# Side-chain changes in a minibinder against a CoA pyrophosphatase

The target is a CoA pyrophosphatase from Lachnospiraceae.

Target sequence: MFKHLNTRIPKRIEQEKDKVSAVMIPLIKKNDGYHILFEVRSNKLSQQPGEICFPGGRREHDETSMETSIRETCEELLISESNIKLYGPLDYFLSPAGLRIDPYLGELVNYDGQYSNDEVSEIFTVPLAFFQNTPPKCYYNKVTMYPTDNFPFDKVPGGKEYPWARGEYEVLFYEYDDRIIWGLTAKILYYNLKMIQ

Starting binder sequence: HRRPKSPFYRLFGRKLEAFLYYYAGMTDAQVRAFFERMYAENAKKLDAKERRQLDAFYAKIMALIKAGASKDELGMAFFNAFYGLWKQL

Co-folded model of the target and the binder:
Amino acid sequence: MFKHLNTRIPKRIEQEKDKVSAVMIPLIKKNDGYHILFEVRSNKLSQQPGEICFPGGRREHDETSMETSIRETCEELLISESNIKLYGPLDYFLSPAGLRIDPYLGELVNYDGQYSNDEVSEIFTVPLAFFQNTPPKCYYNKVTMYPTDNFPFDKVPGGKEYPWARGEYEVLFYEYDDRIIWGLTAKILYYNLKMIQ
Amino acid sequence: HRRPKSPFYRLFGRKLEAFLYYYAGMTDAQVRAFFERMYAENAKKLDAKERRQLDAFYAKIMALIKAGASKDELGMAFFNAFYGLWKQL
């Protein structure tokens, strides 16, 4: 009667509403081993100016996240696809608000340090070994519900006193020299470190 | 600078990429049904060359599954095939 369920793959409810971005975690081979390259976002950007991030951006139209990660890296670092050795996908991030970030691991080969000043104010590298040997400091944001103005409290048990679920949202911090790598960038990296060895 | 998108990649690229994230939790029947559905919904939109590319991709993945490849072996081979396919198109 319901045999079609035997072979279907369940999907997450509302996953079509996700806002999907992709990033590349870029390795650079140096004399002392692999480093991870980070960008400091241009102060002229509307979102997260001056914050430390990986190359990446919003997935466009019918692009795959792999394509997005490659395209944005090429645009932001002024390189071609031939400068990228792509290793594969990493575990993705999904926020409570439906922001999804699909990371790919890649290596930049023959990279001379150039970048697009329109999108990037600075680049720097951190030894991979630092992340492997230094756990991040862990802090928390509280998470609570704020119903909309037209919410029908008269139809909910307890009305305005309804005991909405509460939670915590983990925020990670890595400190390397004078750099603070934190938030989504730190979280994506931390939870994927096992895959980067 | 992006590669020009072929009709094949436009139709299948995101579905193939989604498979990379979910295959480890799929049964053999679910894998087969995933590719059969993808093919049935879209195959008439492909020219003969693109259909051959889809058939070859499907056959390669199913052969690895039939051979009992480990999750790591399957994931690496699937990504290499997916990325290789993108580079060809």
């Amino acid at each position: 009667m319901f045999k079609h369920l035997n072979t279907r793959i369940p999907k997450r409810i509302e996953q079509e509403k996700d806002k999907v971005s992709a990033v590349m975690i870029p390795l650079i081979k140096k004399n002392d081993g692999y480093h991870i390259l980070f960008e400091v976002r241009s102060n002229k950007l509307s979102q997260q100016p001056g914050e430390i991030c990986f190359p990446g951006g919003r997935r466009e139209h019918d692009e795959t996240s792999m394509e997005t990660s490659i395209r944005e890296t090429c645009e932001e670092l002024l390189i071609s696809e031939s400068n990228i050795k792509l290793y594969g996908p990493l575990d993705y991030f999904l926020s409570p608000a439906g922001l999804r970030i699909d990371p790919y691991l890649g290596e930049l080969v023959n990279y001379d340090g150039q970048y697009s000043n329109d999108e990037v104010s600075e680049i720097f590298t951190v030894p991979l070994a630092f992340f492997q040997n230094t756990p991040p400091k862990c802090y928390y944001n509280k998470v609570t519900m704020y119903p909309t103005d037209n919410f029908p409290f008269d139809k909910v048990p307890g009305g305005k006193e309804y005991p909405w679920a509460r939670g915590e949202y983990e925020v990670l911090f890595y400190e390397y020299d004078d750099r603070i790598i934190w938030g989504l960038t730190a979280k994506i990296l931390y939870y994927n470190l096992k895959m980067i060895q | 600078h992006r590669r020009p998108k072929s009709p094949f990649y436009r139709l299948f690229g995101r579905k193939l990429e989604a498979f990379l994230y979910y295959y480890a939790g799929m049964t053999d029947a679910q894998v087969r049904a995933f590719f059969e559905r993808m093919y049935a919904e879209n195959a008439k939109k492909l020219d003969a060359k693109e259909r051959r590319q889809l058939d070859a991709f499907y056959a390669k993945i199913m052969a690895l599954i039939k051979a009992g490849a480990s999750k790591d072996e399957l994931g690496m081979a699937f990504f290499n095939a997916f990325y290789g396919l993108w580079k060809q198109l």

All structures and binding outcomes described here are in silico predictions, not measurements.

## Helices 1 and 4 around target residues 62 to 66

Round 1 applies K5R+F79H+F82Y to the starting design, and the variant ranks far lower. In the starting binder, loop residue K5 forms a salt bridge with target D62. On helix 4, F79 lies along the target strand from L86 to P89, and F82 rests against target T64 and M66. The variant cannot be placed reliably on the target, so its contacts are unknown. Making two interface rings more polar may weaken their packing, but the three effects cannot be separated. The starting design remains the current lead.

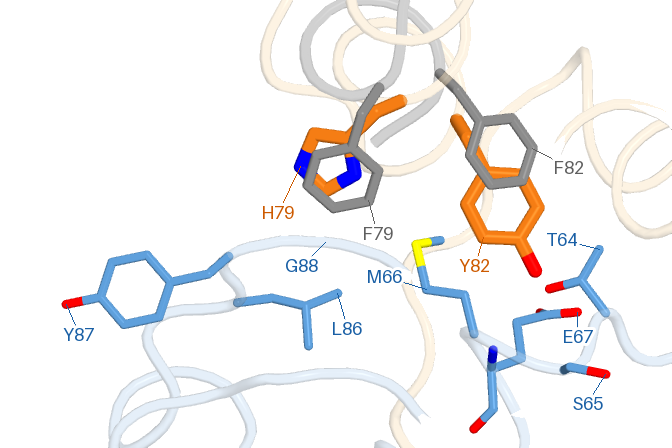
F79H+F82Y, overlaid on the earlier design's pose near target T64, M66 and L86 to G88, with old side chains in gray, new ones in orange and target residues in blue. These views use one predicted model apiece and draw its polar contacts as dashes; the text follows the consensus of the predictions, so the two can differ.

Round 2 tests R10N+G13H+Y83F, which is a far poorer predicted binder and is set aside. In the current lead, R10 contacts target D62, G13 just grazes target T64, and Y83 sits against target M66 and L86. Again, no dependable binding pose emerges. A histidine may be too bulky for the space beside T64, although losing the arginine or the tyrosine hydroxyl could also matter.

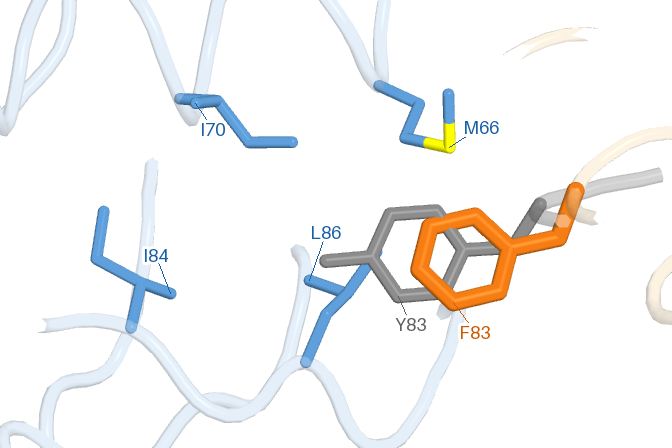
Y83F beside target M66, I70, I84 and L86.

## Helix 1 and its polar neighbours on the target

Round 3 introduces Y23S, and the modelled interface improves greatly. Neither tyrosine nor serine at this helix 1 position keeps a steady contact with the target. Elsewhere, binder Y9 and Y22 gain hydrogen bonds to target E67 and Q15, respectively, and binder Y21 meets target R100. Some contacts disappear, including the salt bridge from binder R3 to target E81. Removing the ring may let the binder settle differently, but no direct contact explains the gain. This variant becomes the current lead.

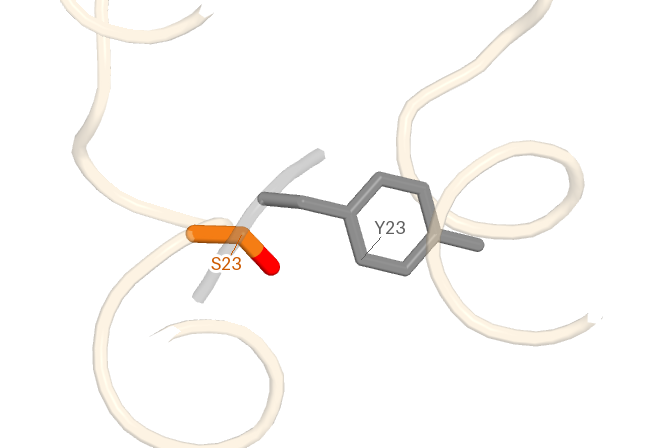
Y23S, with no target residue near enough to be drawn.

In round 4, Y22D underperforms in silico by a wide margin. Binder Y22 lies against target I9 and K11 and hydrogen-bonds to Q15, whereas aspartate holds no lasting contact. Binder Y21 also loses target R100, and F79 loses target M66 and Y104, although a few contacts return elsewhere. In this background, a short carboxylate seems unable to replace the ring's reach and nonpolar surface. The current lead keeps Y22.

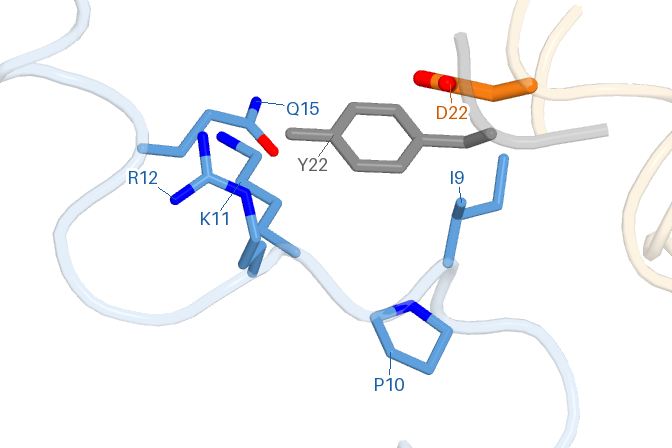
Y22D near target I9, K11 and Q15.

Round 5 shortens an acidic side chain on helix 1 with E17D, giving a better predicted binder. Aspartate preserves the salt bridge to target R59, the contact with T64 and the hydrogen bond to the S65 backbone. It gives up a further hydrogen bond to S65, but no longer sits close to the like charge of target D102. Relief of that repulsion plausibly explains the gain, and D17 is carried forward.

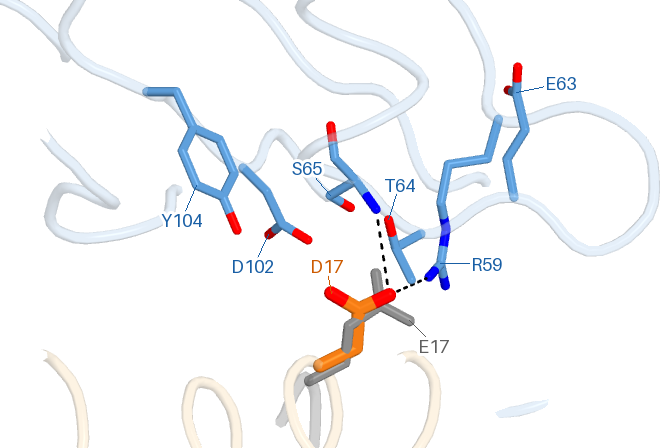
E17D among target R59, T64, S65 and D102.

Round 6 combines R10I+Y21R+K66D and ranks about level with the current lead. Binder R10 has a hydrogen bond to the backbone of target D62 and a salt bridge to E67, while isoleucine only brushes D62. At binder position 21, arginine trades tyrosine's hydrogen bond to target R12 for a salbridge-forming approach to target D18, keeps the backbone hydrogen bond with target Y92, and lies near the positive charges of target R12 and R100. Binder position 66, on helix 3, makes no sustained contact in either form. Gains and losses may offset each other, and none of the changes is retained.

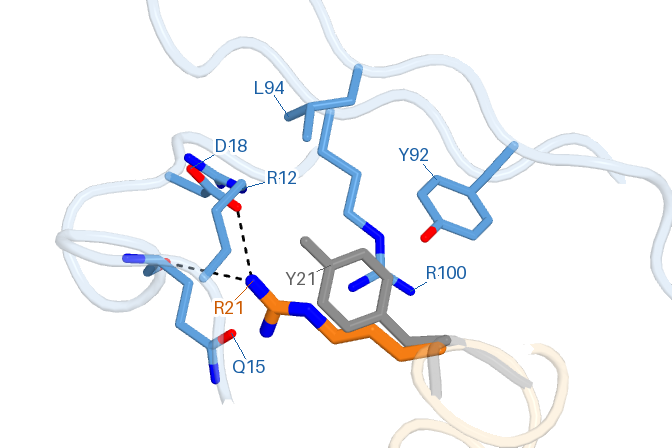
Y21R near target R12, D18, Y92 and R100.

Round 7 brings together Y21R+Y22D+L46A, and the variant ranks higher. Binder R21 contacts target Q15 and R100, despite sharing the latter's charge, and maintains the backbone hydrogen bond with target Y92. Binder D22 only skims target I9 and Q15, which tyrosine engages more fully, and loop position 46 has no steady partner on the target before or after. These contacts do not explain the gain, and no single change can be credited. Y22D, harmful alone in round 4, appears to depend on its context. All three changes enter the current lead.

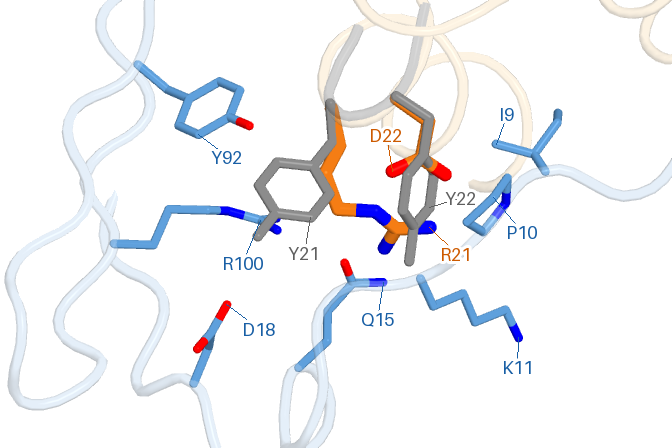
Y21R+Y22D with target I9, Q15, Y92 and R100.

## The helix 4 aromatics and the helix 1 charges

With F79L in round 8, the modelled interface deteriorates. Binder F79 spans target M66, L86 to P89 and Y104. Leucine reaches most of this surface but misses L86 and Y87, and binder Y83 loses its hydrogen bond to the target L86 backbone. Hydrophobicity alone seems insufficient where a broad, flat ring can cover more of the strand. F79 stays.

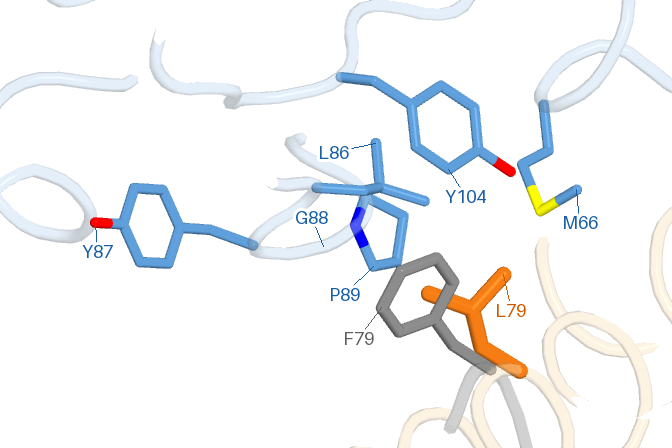
F79L against target M66, L86 to P89 and Y104.

Round 9 tests D17Y+D22Q+F82T, which ranks far lower and is not kept. The changes remove the carboxylate that pairs with target R59, alter a residue with only marginal contacts, and replace the ring covering target T64 and M66 with a small polar side chain. The variant's placement is too uncertain to show new contacts. Binder positions 17 and 82 are the likelier causes, though neither is isolated here.

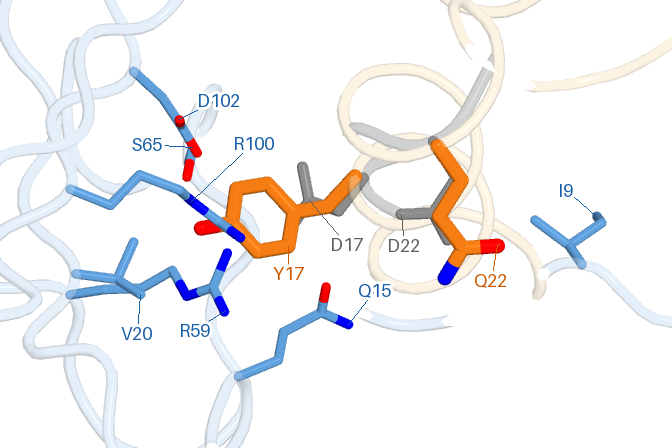
D17Y+D22Q, overlaid on the earlier design's pose near target I9, Q15, R59, S65 and D102.

In round 10, D17S yields a poorer predicted binder. Serine makes only glancing contact with target T64, without the salt bridge to R59 or the hydrogen bond to the S65 backbone. One helical turn away, binder R21 loses target Y92 and R100. A small polar group apparently cannot stand in for the negative charge, and D17 is retained.

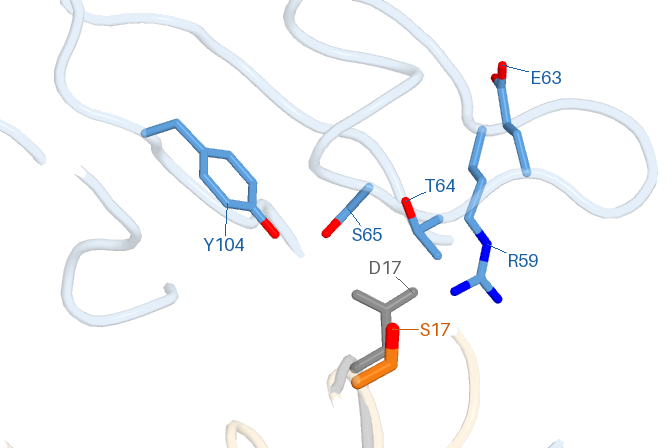
D17S beside target R59, T64 and S65.

Round 11 applies R21D+A33M+F82R, and the modelled interface deteriorates sharply. Binder D21 forms a salt bridge with target R100 but lacks arginine's contacts with target Q15 and Y92. On helix 2, M33 touches target T7, as alanine does. Binder R82 pairs with target E67 and still meets M66, but loses T64. The new salt bridges may not repay the lost packing and hydrogen bonding, since charged groups must shed water to pair. The individual effects are unresolved, and the current lead stands.

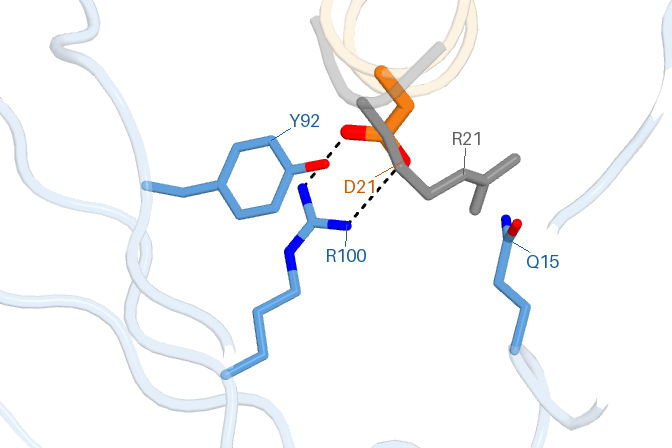
R21D near target Q15, Y92 and R100.

Round 12 makes the single change Y83I, which strongly underperforms in silico. Binder Y83 lies against target M66 and L86 and hydrogen-bonds to the L86 backbone. Isoleucine keeps only the M66 contact. The shorter, branched side chain probably cannot span the gap between the target's helix and strand, so Y83 remains.

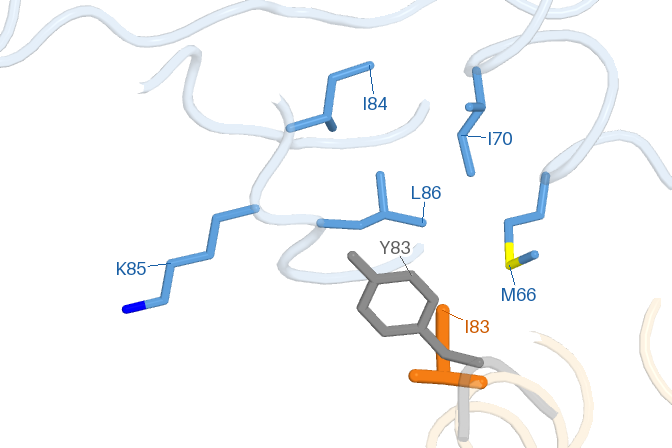
Y83I with target M66, I70 and I84 to L86.

In round 13, W86Y leaves the ranking essentially unchanged. Binder W86, on helix 4, covers target M66, I70 and E81. Tyrosine preserves these contacts, also touches target E67 and adds a hydrogen bond to E81, while binder R10 and Y83 lose their hydrogen bonds to the target backbone. Either aromatic ring appears adequate here, and the current lead keeps tryptophan.

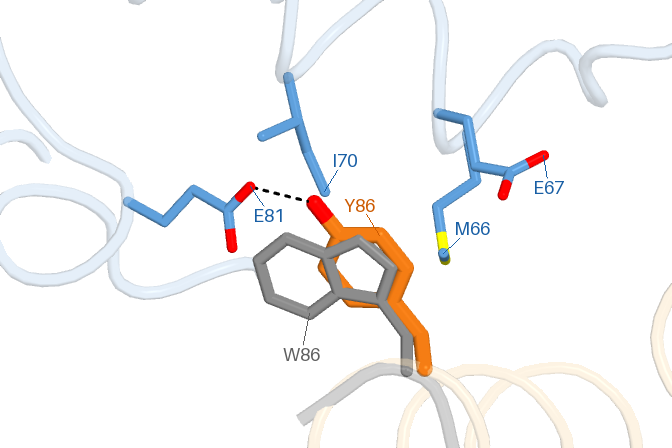
W86Y against target M66, E67, I70 and E81.

## The helix 1 face and positions outside the main contacts

Round 14 restores tyrosine with R21Y, giving a comparable predicted binder. Tyrosine rests against target Y92, R100 and D102, whereas arginine contacts target Q15 and R100 and has the backbone hydrogen bond with Y92. Both large side chains seem able to occupy this site. The tie suggests that arginine alone explains neither the gain in round 7 nor the tolerance of binder D22. R21 stays in the current lead.

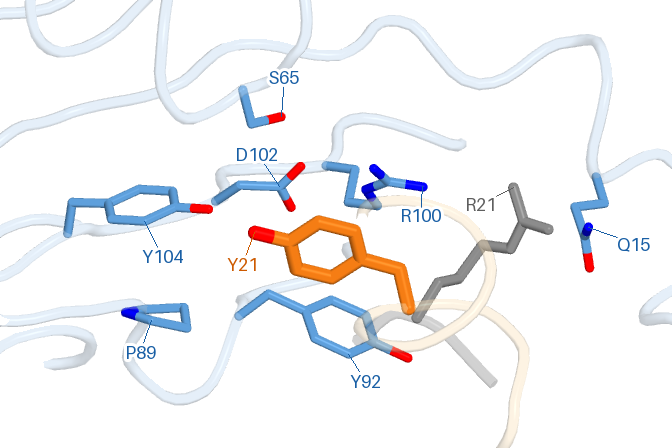
R21Y among target Q15, Y92, R100 and D102.

Round 15 tests L74I on helix 4, and the modelled interface holds steady. Neither isomer makes a persistent contact with the target, consistent with a conservative change outside the binding surface. It is not carried forward.

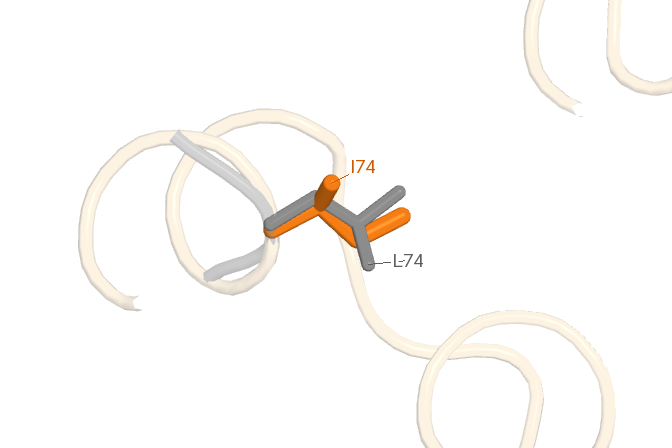
L74I, with no target residue close enough to show.

In round 16, D17L ranks far lower. Leucine still lies against target T64, but cannot pair with R59 or accept a hydrogen bond from the S65 backbone. Binder R21 again loses target Y92 and R100, and binder Q30 loses target T7. A nonpolar group may leave these polar partners both unpaired and shielded from water, which would explain a larger penalty than serine incurs. D17 is kept.

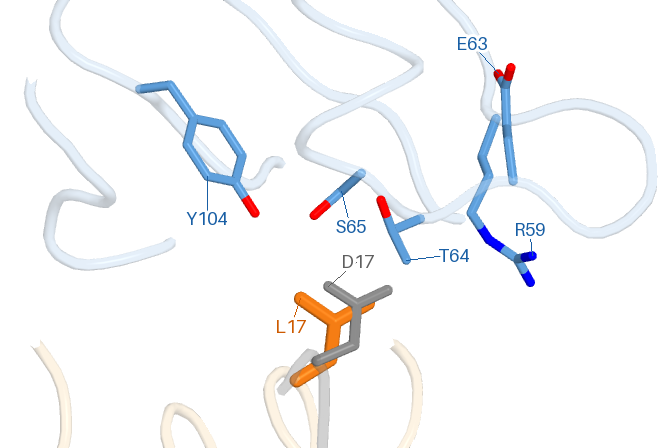
D17L beside target R59, T64 and S65.

Round 17 introduces L16R on helix 1, producing a far poorer predicted binder that is not retained. Leucine only grazes target Y104, and arginine makes similarly faint contact with target P89 and Y104. Binder R21 loses its backbone hydrogen bond with target Y92. These small differences do not account for so large a drop, although an unpaired charge might disturb the binder's own packing.

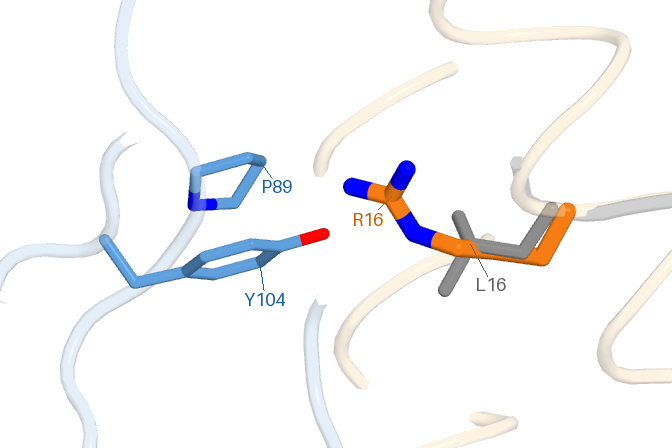
L16R near target P89 and Y104.

## The interface as a whole

The best design is the round 7 variant, which carries E17D+Y21R+Y22D+Y23S+L46A. It ranks far higher than the starting design, and its interface is predicted with confidence.

Final binder sequence: HRRPKSPFYRLFGRKLDAFLRDSAGMTDAQVRAFFERMYAENAKKADAKERRQLDAFYAKIMALIKAGASKDELGMAFFNAFYGLWKQL

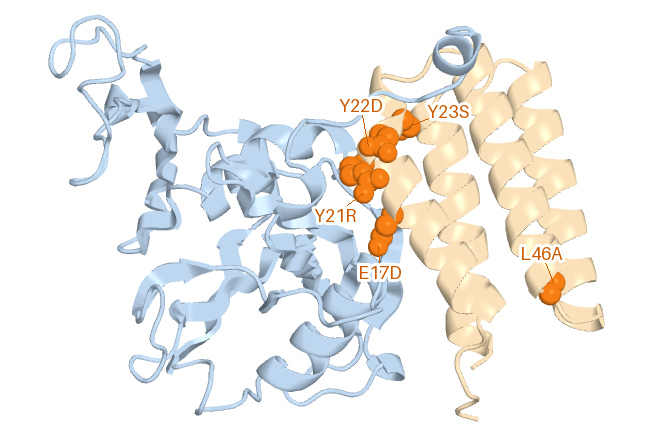
The whole final complex, with the target in pale blue, the binder in pale orange and side chains that differ from the start as orange spheres.

The predictions favor an aromatic face on binder helix 4, gathered around target M66 and the L86 to P89 strand. Phenylalanine is preferred to leucine at position 79, tyrosine is strongly preferred to isoleucine at 83, and tryptophan or tyrosine serves at 86. F82 belongs to the same face, although its replacements are tested only in combinations.

On binder helix 1, they favor a short acidic side chain at position 17, where aspartate reaches target R59 and the S65 backbone while staying clear of D102. Binder position 21 accepts arginine or tyrosine beside target Y92 and R100. Serine is much preferred to tyrosine at 23, apparently indirectly, and the preference at 22 depends on the surrounding sequence. Binder M26, Q30, A33 and F34 add contacts with target T7 to I9, though none is tested alone.

The predictions argue against removing the negative charge at binder position 17, placing arginine at 16, or exchanging the rings at 79 and 83 for smaller aliphatic side chains. They also give no reason to expect that extra salt bridges will make up for lost packing.